Researcher: The target is a DUF961 domain-containing protein from Lactobacillaceae.

Target sequence: MPLKYVIPTVETFGKLTFEGKDREVTGGRSRIATGVVYNLLSEKQAELIEVQIPARAGSKTFETDTEIELVNPKLEPTGRSTGDEAIASWKLTAENIKKKGDK

Starting nanobody: EVQLVESGGGVVQPGGSLRLSCAASGFIFSKHRNYWYRQAAGIERELIASISQAGHIYYVDSVKGRFTISRDNSENTMYLQMNSLRAEDTGLYYCASKVRPDDDDGSPATIYWGQGTLVTVSS

The predicted pose of the binder on its target:
């Protein structure tokens, strides 16, 4: 049985910097937003990555390049089949994001 | 059919300039986040710049102040102006777009890649 998720460490992404809100997510069945997706630049991944935060955590606005900390992040594997191949990917969620150094 | 086509690569001396173009067809470029990556021989492809649908711009530290990303919505084209080029800027340059379906359920977007345009900085 595959794992349901893994817990990334600070070394997984290295320095994360805020690159703005990307979109709101409704959860499919409801037109009410259940989550908000933000873009972060990961030093270690050399990529702009997405993190989904619950809508109840409130909207987040930071200055560009603000260093960010993830609160209780999880990486969940996702997959989809395309012809003969399964395409594996990862969805990153966290309970919140905050400026690094904030309590 | 979604396509991205890069152009503008070439050979320049250190300190020189190049302007790369990325033309998109099959989707509206300005409705998605768009990217420039580069790949030097023997190294993984790295993100160097991005521009969001709203025009928010990101650069990695190694190109800040030297490279400028821009977009011409009327031509469905993105640009990368590269100034003060250095030998370490040599590589294959790709544009990419993160394209989402209209009914987003939080699933990952499809990333479309161009074939790349070669930039060589040598004396």
């Amino acid at each position: 049985m595959p794992l349901k998720y893994v817990i990334p460490t600070v070394e997984t992404f290295g320095k994360l910097t805020f690159e703005g809100k990307d979109r709101e997510v409704t959860g499919g069945r409801s037109r009410i937003a259940t989550g908000v997706v933000y873009n972060l630049l990961s030093e270690k991944q050399a990529e702009l990555i997405e993190v989904q935060i619950p809508a109840r955590a409130g909207s987040k606005t930071f200055e560009t390049d603000t260093e960010i900390e993830l609160v209780n992040p999880k990486l969940e594997p996702t997959g989809r089949s395309t012809g003969d191949e399964a395409i594996a990917s990862w969805k990153l969620t966290a309970e919140n994001i905050k400026k690094k150094g904030d309590k | 059919e979604v396509q991205l086509v890069e152009s503008g690569g070439g050979v320049v001396q250190p300190g020189g300039s190049l302007r790369l173009s990325c033309a998109a067809s099959g989707f509206i470029f300005s409705k998605h986040r768009n990217y420039w990556y580069r790949q030097a021989a023997g190294i993984e492809r790295e993100l160097i710049a991005s521009i969001s649908q709203a025009g928010h711009i990101y650069y990695v530290d190694s190109v800040k102040g030297r490279f400028t990303i821009s977009r011409d919505n009327s031509e469905n084209t993105m640009y990368l102006q590269m100034n003060s080029l250095r030998a370490e800027d040599t590589g294959l340059y790709y544009c990419a777009s993160k394209v989402r379906p209209d009914d987003d359920d939080g699933s990952p977007a499809t990333i479309y890649w161009g074939q790349g345009t070669l930039v060589t900085v040598s004396s």

Modeller: All structures and binding outcomes here are computed predictions, not measurements.

Researcher: Numbering each chain sequentially, the first round changes CDR3: D to P at position 104 and G to K at 106. D104 forms a salt bridge with target R23; G106 grazes target V25, Q52 and K91. Does the variant hold on more tightly?

Modeller: Seemingly not; its predicted grip loosens, and no reliable pose emerges. Losing an acid and adding lysine near basic target residues could both hurt. The start remains the incumbent, our best so far.

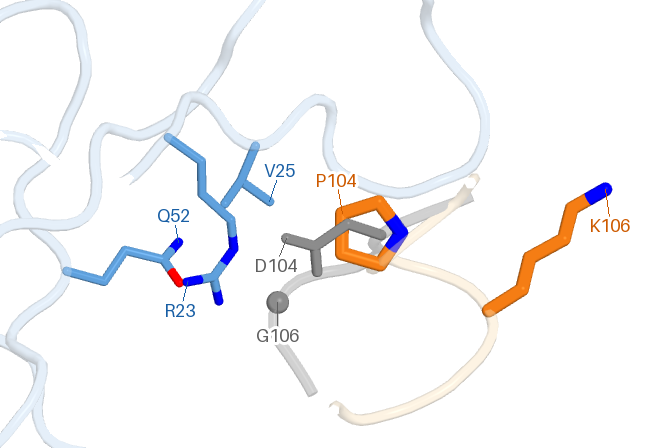
D to P at 104 and G to K at 106, overlaid on the earlier pose, with old side chains gray, new ones orange and target R23, V25 and Q52 blue. Throughout, dashed lines are the polar contacts of just the one model drawn; the description keeps to bonds found in a majority of the models.

Researcher: H to Y at position 32 changes a CDR1 residue lacking stable target contact. Is binding up, down or flat?

Modeller: Flat, as modelled. Tyrosine finds no lasting partner either, though the pose shifts and binder R100 loses its bridge to target E50. H32 stays.

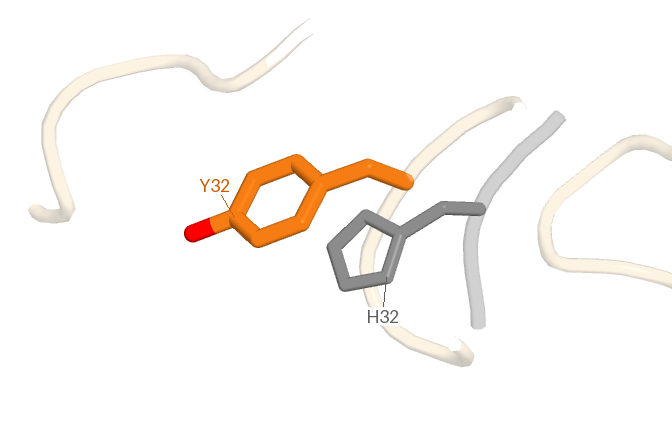
H to Y at 32, with no target residue close enough to draw.

Researcher: R33, in CDR1, rests against target L48. What is expected from R to S at position 33?

Modeller: Likely much improved binding, so this becomes the incumbent. Serine hydrogen-bonds to target D22, while binder S52 and Q53 gain contacts along target K21 to R23. Removing the long arginine may let CDR2 settle closer.

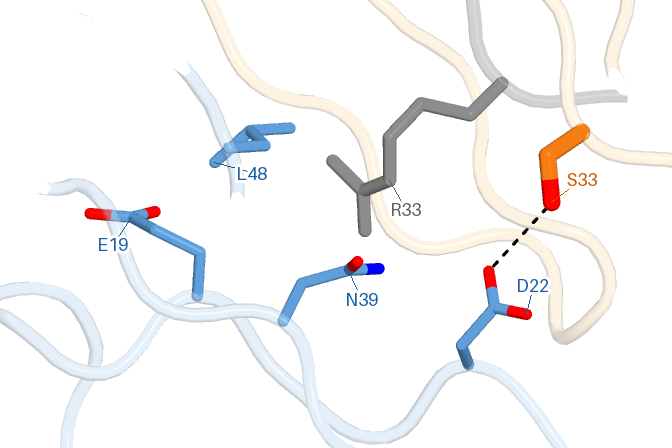
R to S at 33, with target E19, D22, N39 and L48.

Researcher: Take S to D at position 52 with S to T at 107. In CDR2, S52 hydrogen-bonds to target K21's backbone and touches target D22; in CDR3, S107 skims target R23, R80 and K91. A tighter hold?

Modeller: Seemingly not; the predicted grip loosens sharply, without a dependable pose. Aspartate might repel target D22, but this pair cannot establish that. Neither is kept.

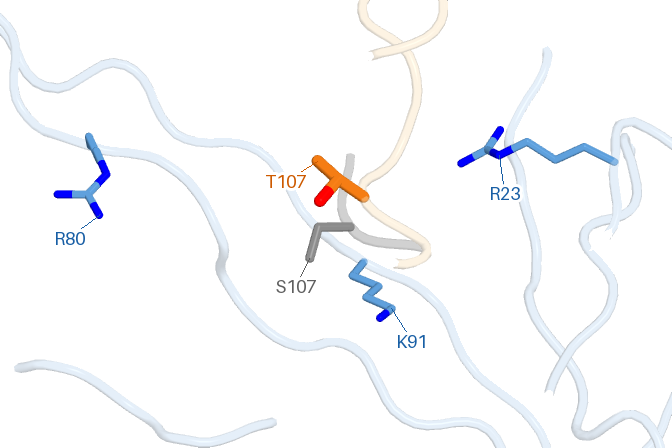
S to T at 107, with target R23, R80 and K91.

Researcher: And S to T at position 107 alone, starting from those same light contacts: up, down or flat?

Modeller: Flat in the prediction, so it is not adopted. Threonine brushes target R23 and T78, and binder P108 leaves target S89. This points to D52 as the previous round's problem.

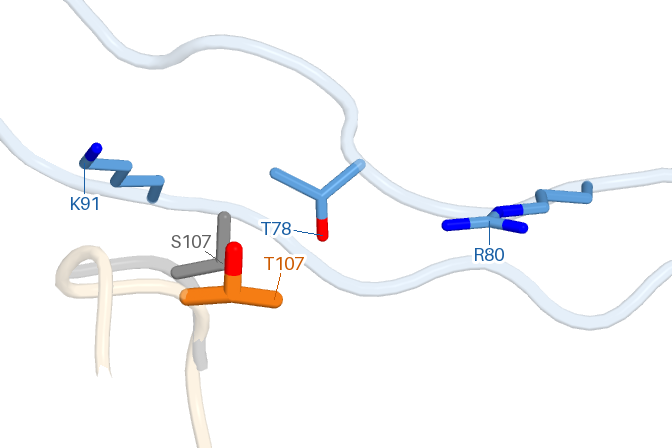
S to T at 107, with target T78, R80 and K91.

Researcher: In CDR3, R100 bridges to target D22 and E50 and lies against like-charged target R23. D105's backbone hydrogen-bonds to target K91. What is expected from R to I at position 100 with D to E at 105?

Modeller: Likely impaired binding; the incumbent stands. Isoleucine retains only target R23, while E105 reaches target R23, V25 and T26. Losing R100's salt bridges, plus binder D104's to target R23, may outweigh the gains, though the substitutions cannot be separated.

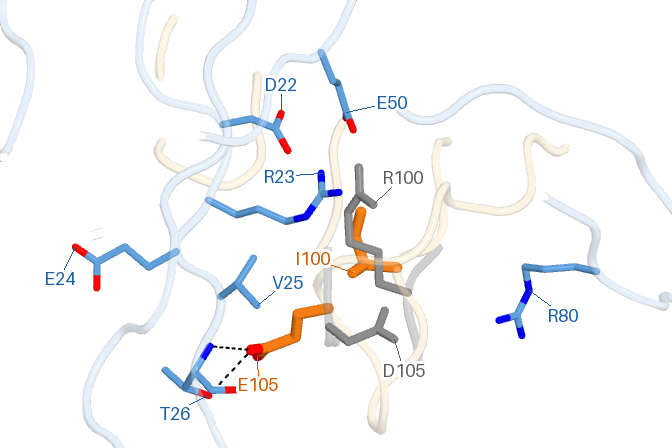
R to I at 100 and D to E at 105, with target D22, R23, V25, T26 and E50.

Researcher: S33 hydrogen-bonds to target D22. Does S to Q at position 33 tighten the hold?

Modeller: Seemingly not; the modelled grip stays similar. Glutamine touches target D22 and hydrogen-bonds to target N39, while some CDR3 contacts disappear. Both neutral polar residues apparently fit. S33 stays.

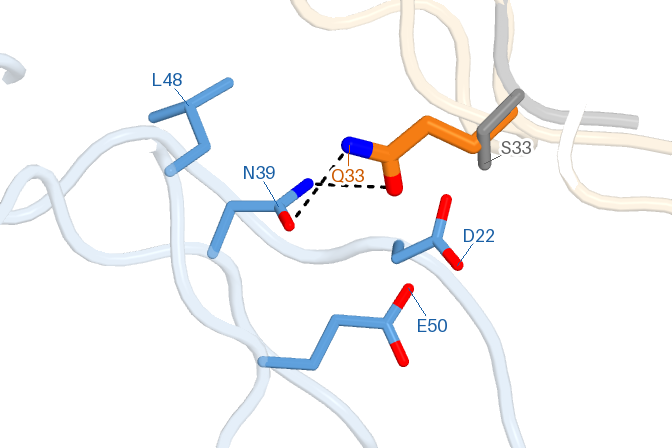
S to Q at 33, with target D22, N39, L48 and E50.

Researcher: S to E at position 52 replaces the serine contacting target K21 and D22. Up, down or flat?

Modeller: Far down, by prediction, with no trustworthy pose. As with aspartate, a larger, charged group probably suits this close approach poorly. S52 stays.

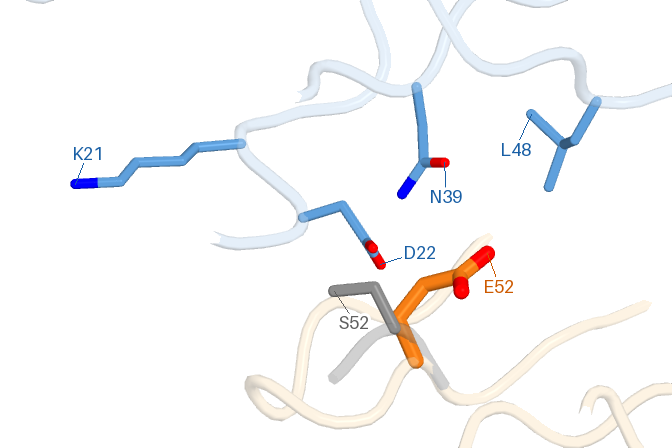
S to E at 52, with target K21, D22, N39 and L48.

Researcher: H56, in CDR2, lies against target E19 and G20, hydrogen-bonding to the former's backbone. How should H to S at position 56 compare with the incumbent?

Modeller: Predicted binding improves, and serine is carried forward. It still touches target G20 but now hydrogen-bonds to target K21's backbone, which may seat CDR2 better along that stretch.

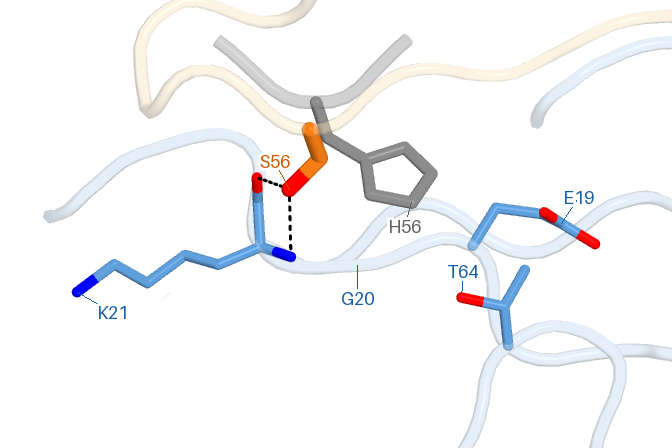
H to S at 56, with target E19, G20 and K21.

Researcher: Consider R to Y at position 100 with G to D at 106. R100 contacts target D22, R23 and E50; G106 grazes target R23, V25, Q52 and K91. Is the hold tighter?

Modeller: Seemingly yes, as computed, and both are kept. Tyrosine hydrogen-bonds to target R23 and E50; aspartate meets target V25 and bridges to target K91. Binder P101 and D105 gain contacts, though D104 loses its bridge. Better charge matching may help, but neither substitution earns individual credit.

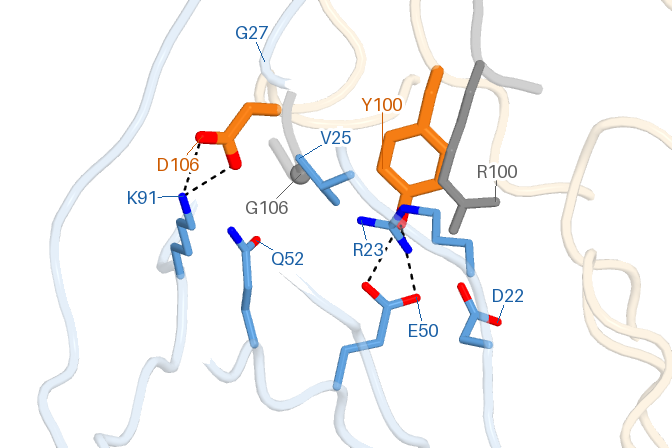
R to Y at 100 and G to D at 106, with target R23, V25, E50 and K91.

Researcher: D to G at position 106 removes that aspartate from target V25 and K91, alongside S to T at 107, where serine skims target R80. Up, down or flat?

Modeller: Predicted flat, leaving the incumbent unchanged. Both new residues make only glancing contact. Binder D104 regains its bridge to target R23 and binder Y100 hydrogen-bonds to target D22, perhaps compensating for the losses.

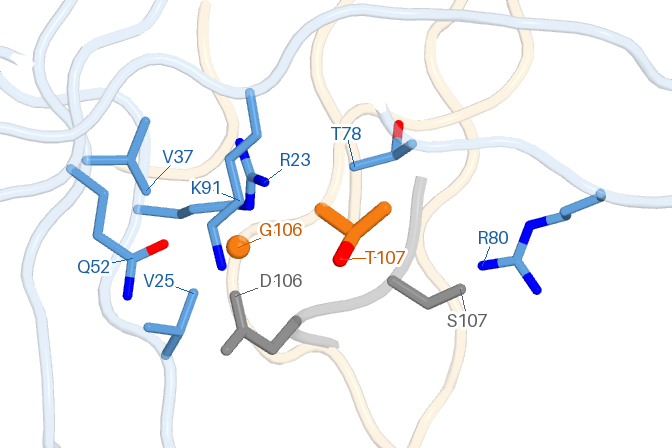
D to G at 106 and S to T at 107, with target R23, V25, R80 and K91.

Researcher: Y100 hydrogen-bonds to target R23 and E50, and S107 brushes target R80. What is expected from Y to R at position 100 with S to G at 107?

Modeller: Likely improved binding; both enter the incumbent. Arginine bridges to target E50 despite neighbouring target R23, while glycine makes little contact. Binder D104 gains a bridge to target R80, and binder D105 and D106 gain backbone hydrogen bonds. Glycine might let the loop rearrange, but its effect is not isolated.

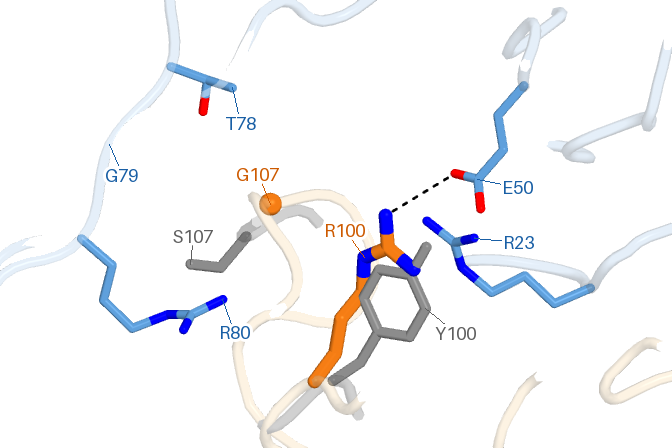
Y to R at 100 and S to G at 107, with target R23, E50, T78 and R80.

Researcher: Now S to R at position 52 with R to I at 100. S52 contacts target K21 and D22; R100 contacts target R23 and E50. Does this grip harder?

Modeller: Seemingly not; predicted binding falls steeply, and the pose is uncertain. Both are dropped. Every variant replacing S52 fares poorly whatever the charge, suggesting crowding, although losing R100's bridge could contribute here.

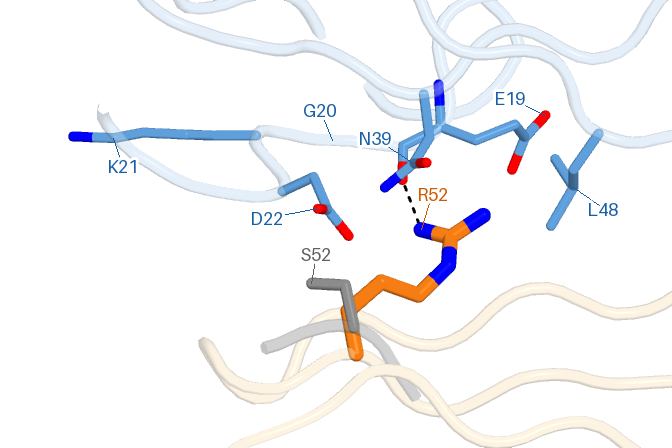
S to R at 52, with target K21, D22, N39 and L48.

Researcher: In CDR3, K98 bridges to target E50, and A109 grazes target R80 and I87. After K to R at position 98 and A to G at 109: up, down or flat?

Modeller: Down in the model, so neither is retained. Neither new residue keeps a steady contact, and binder P101 and P108 lose interactions with target R80. Arginine may not reproduce lysine's geometry, or glycine may slacken the loop.

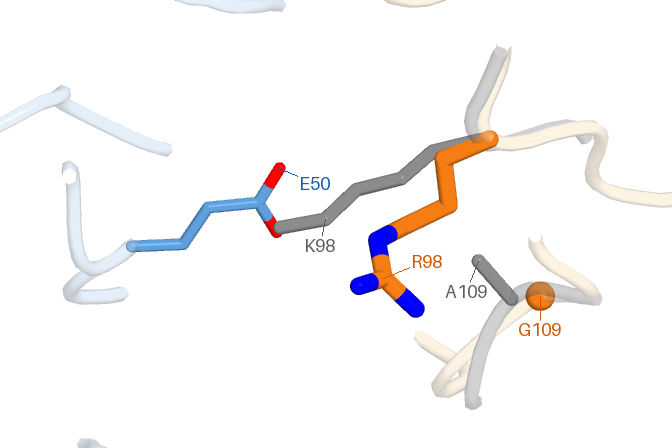
K to R at 98 and A to G at 109, with target E50.

Researcher: S56 touches target G20 and hydrogen-bonds to target K21's backbone. What is the outlook for S to Y at position 56?

Modeller: Expected binding is comparable, so serine stays. Tyrosine lies against both target residues without that hydrogen bond. Neither small size nor that bond alone therefore explains serine's advantage over histidine.

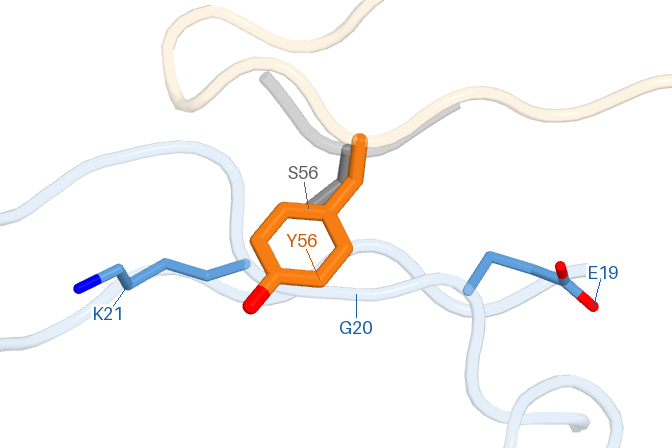
S to Y at 56, with target E19, G20 and K21.

Researcher: P108, in CDR3, nestles against target T78, G79, R80 and I87, its backbone hydrogen-bonding to that arginine. Does P to Y at position 108 hold more tightly?

Modeller: Seemingly not; the computed grip loosens. Tyrosine touches target R80, I87 and S89 but loses the other contacts and the hydrogen bond. Proline's compact ring probably fits better and shapes the loop. It stays.

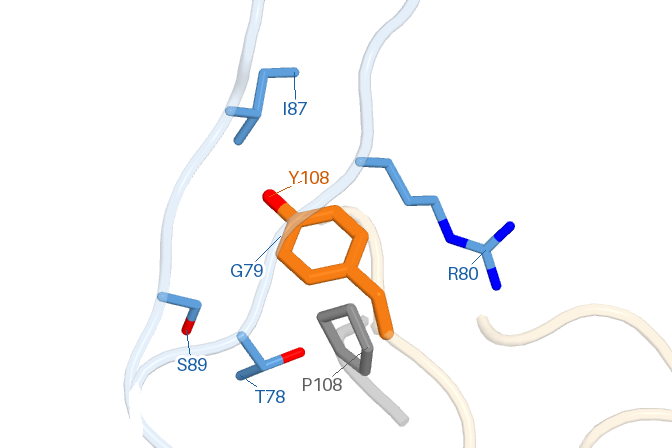
P to Y at 108, with target T78, G79, R80, I87 and S89.

Researcher: D106 touches target V25 and holds target K91 through a salt bridge and a backbone hydrogen bond. D to P at position 106: up, down or flat?

Modeller: Down, as predicted, so aspartate stays. Proline makes no lasting contact, and binder D104 and D105 lose interactions too. Since a glycine-containing variant is tolerated here, backbone restriction seems a likelier cause than lost charge alone.

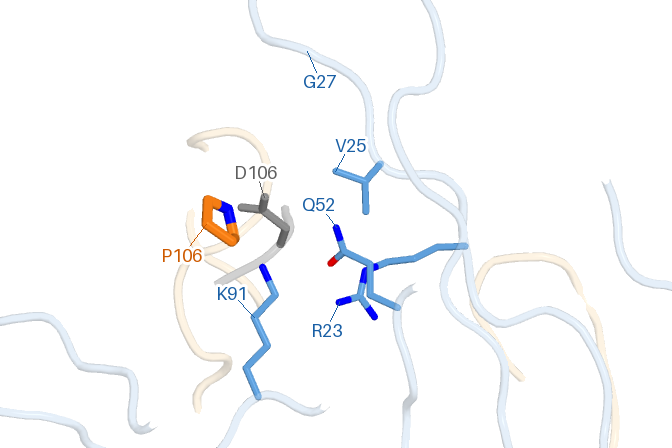
D to P at 106, with target R23, V25 and K91.

Researcher: Which design ranks best overall?

Modeller: The one carrying S33, S56, D106 and G107, predicted to bind far better than the start, with a confidently modelled interface: EVQLVESGGGVVQPGGSLRLSCAASGFIFSKHSNYWYRQAAGIERELIASISQAGSIYYVDSVKGRFTISRDNSENTMYLQMNSLRAEDTGLYYCASKVRPDDDDDGPATIYWGQGTLVTVSS

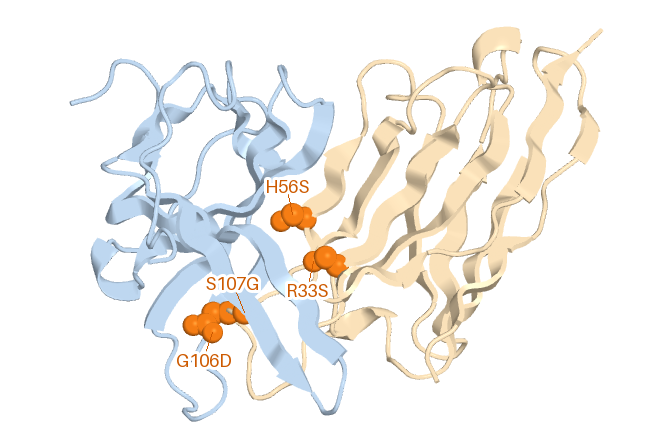
The final complex, target pale blue and binder pale orange, with side chains differing from the start as orange spheres.

Researcher: What does this target want from a binder?

Modeller: Along target G20 to R23, the predictions favor a neutral polar residue at binder position 33, a small serine at 52, and serine or tyrosine at 56. Framework Y37, L47 and K64 meet target E47, L48 and D65 respectively, though their importance is untested.

In CDR3, they favor K98 and R100 facing target E50, acids at 104 and 106 facing target R80 and K91, and G107 followed by a snugly fitted P108. Several of these preferences rest on paired substitutions.

They argue against arginine at binder position 33, tyrosine at 108, proline at 106 and possibly 104, and especially larger, charged side chains at 52.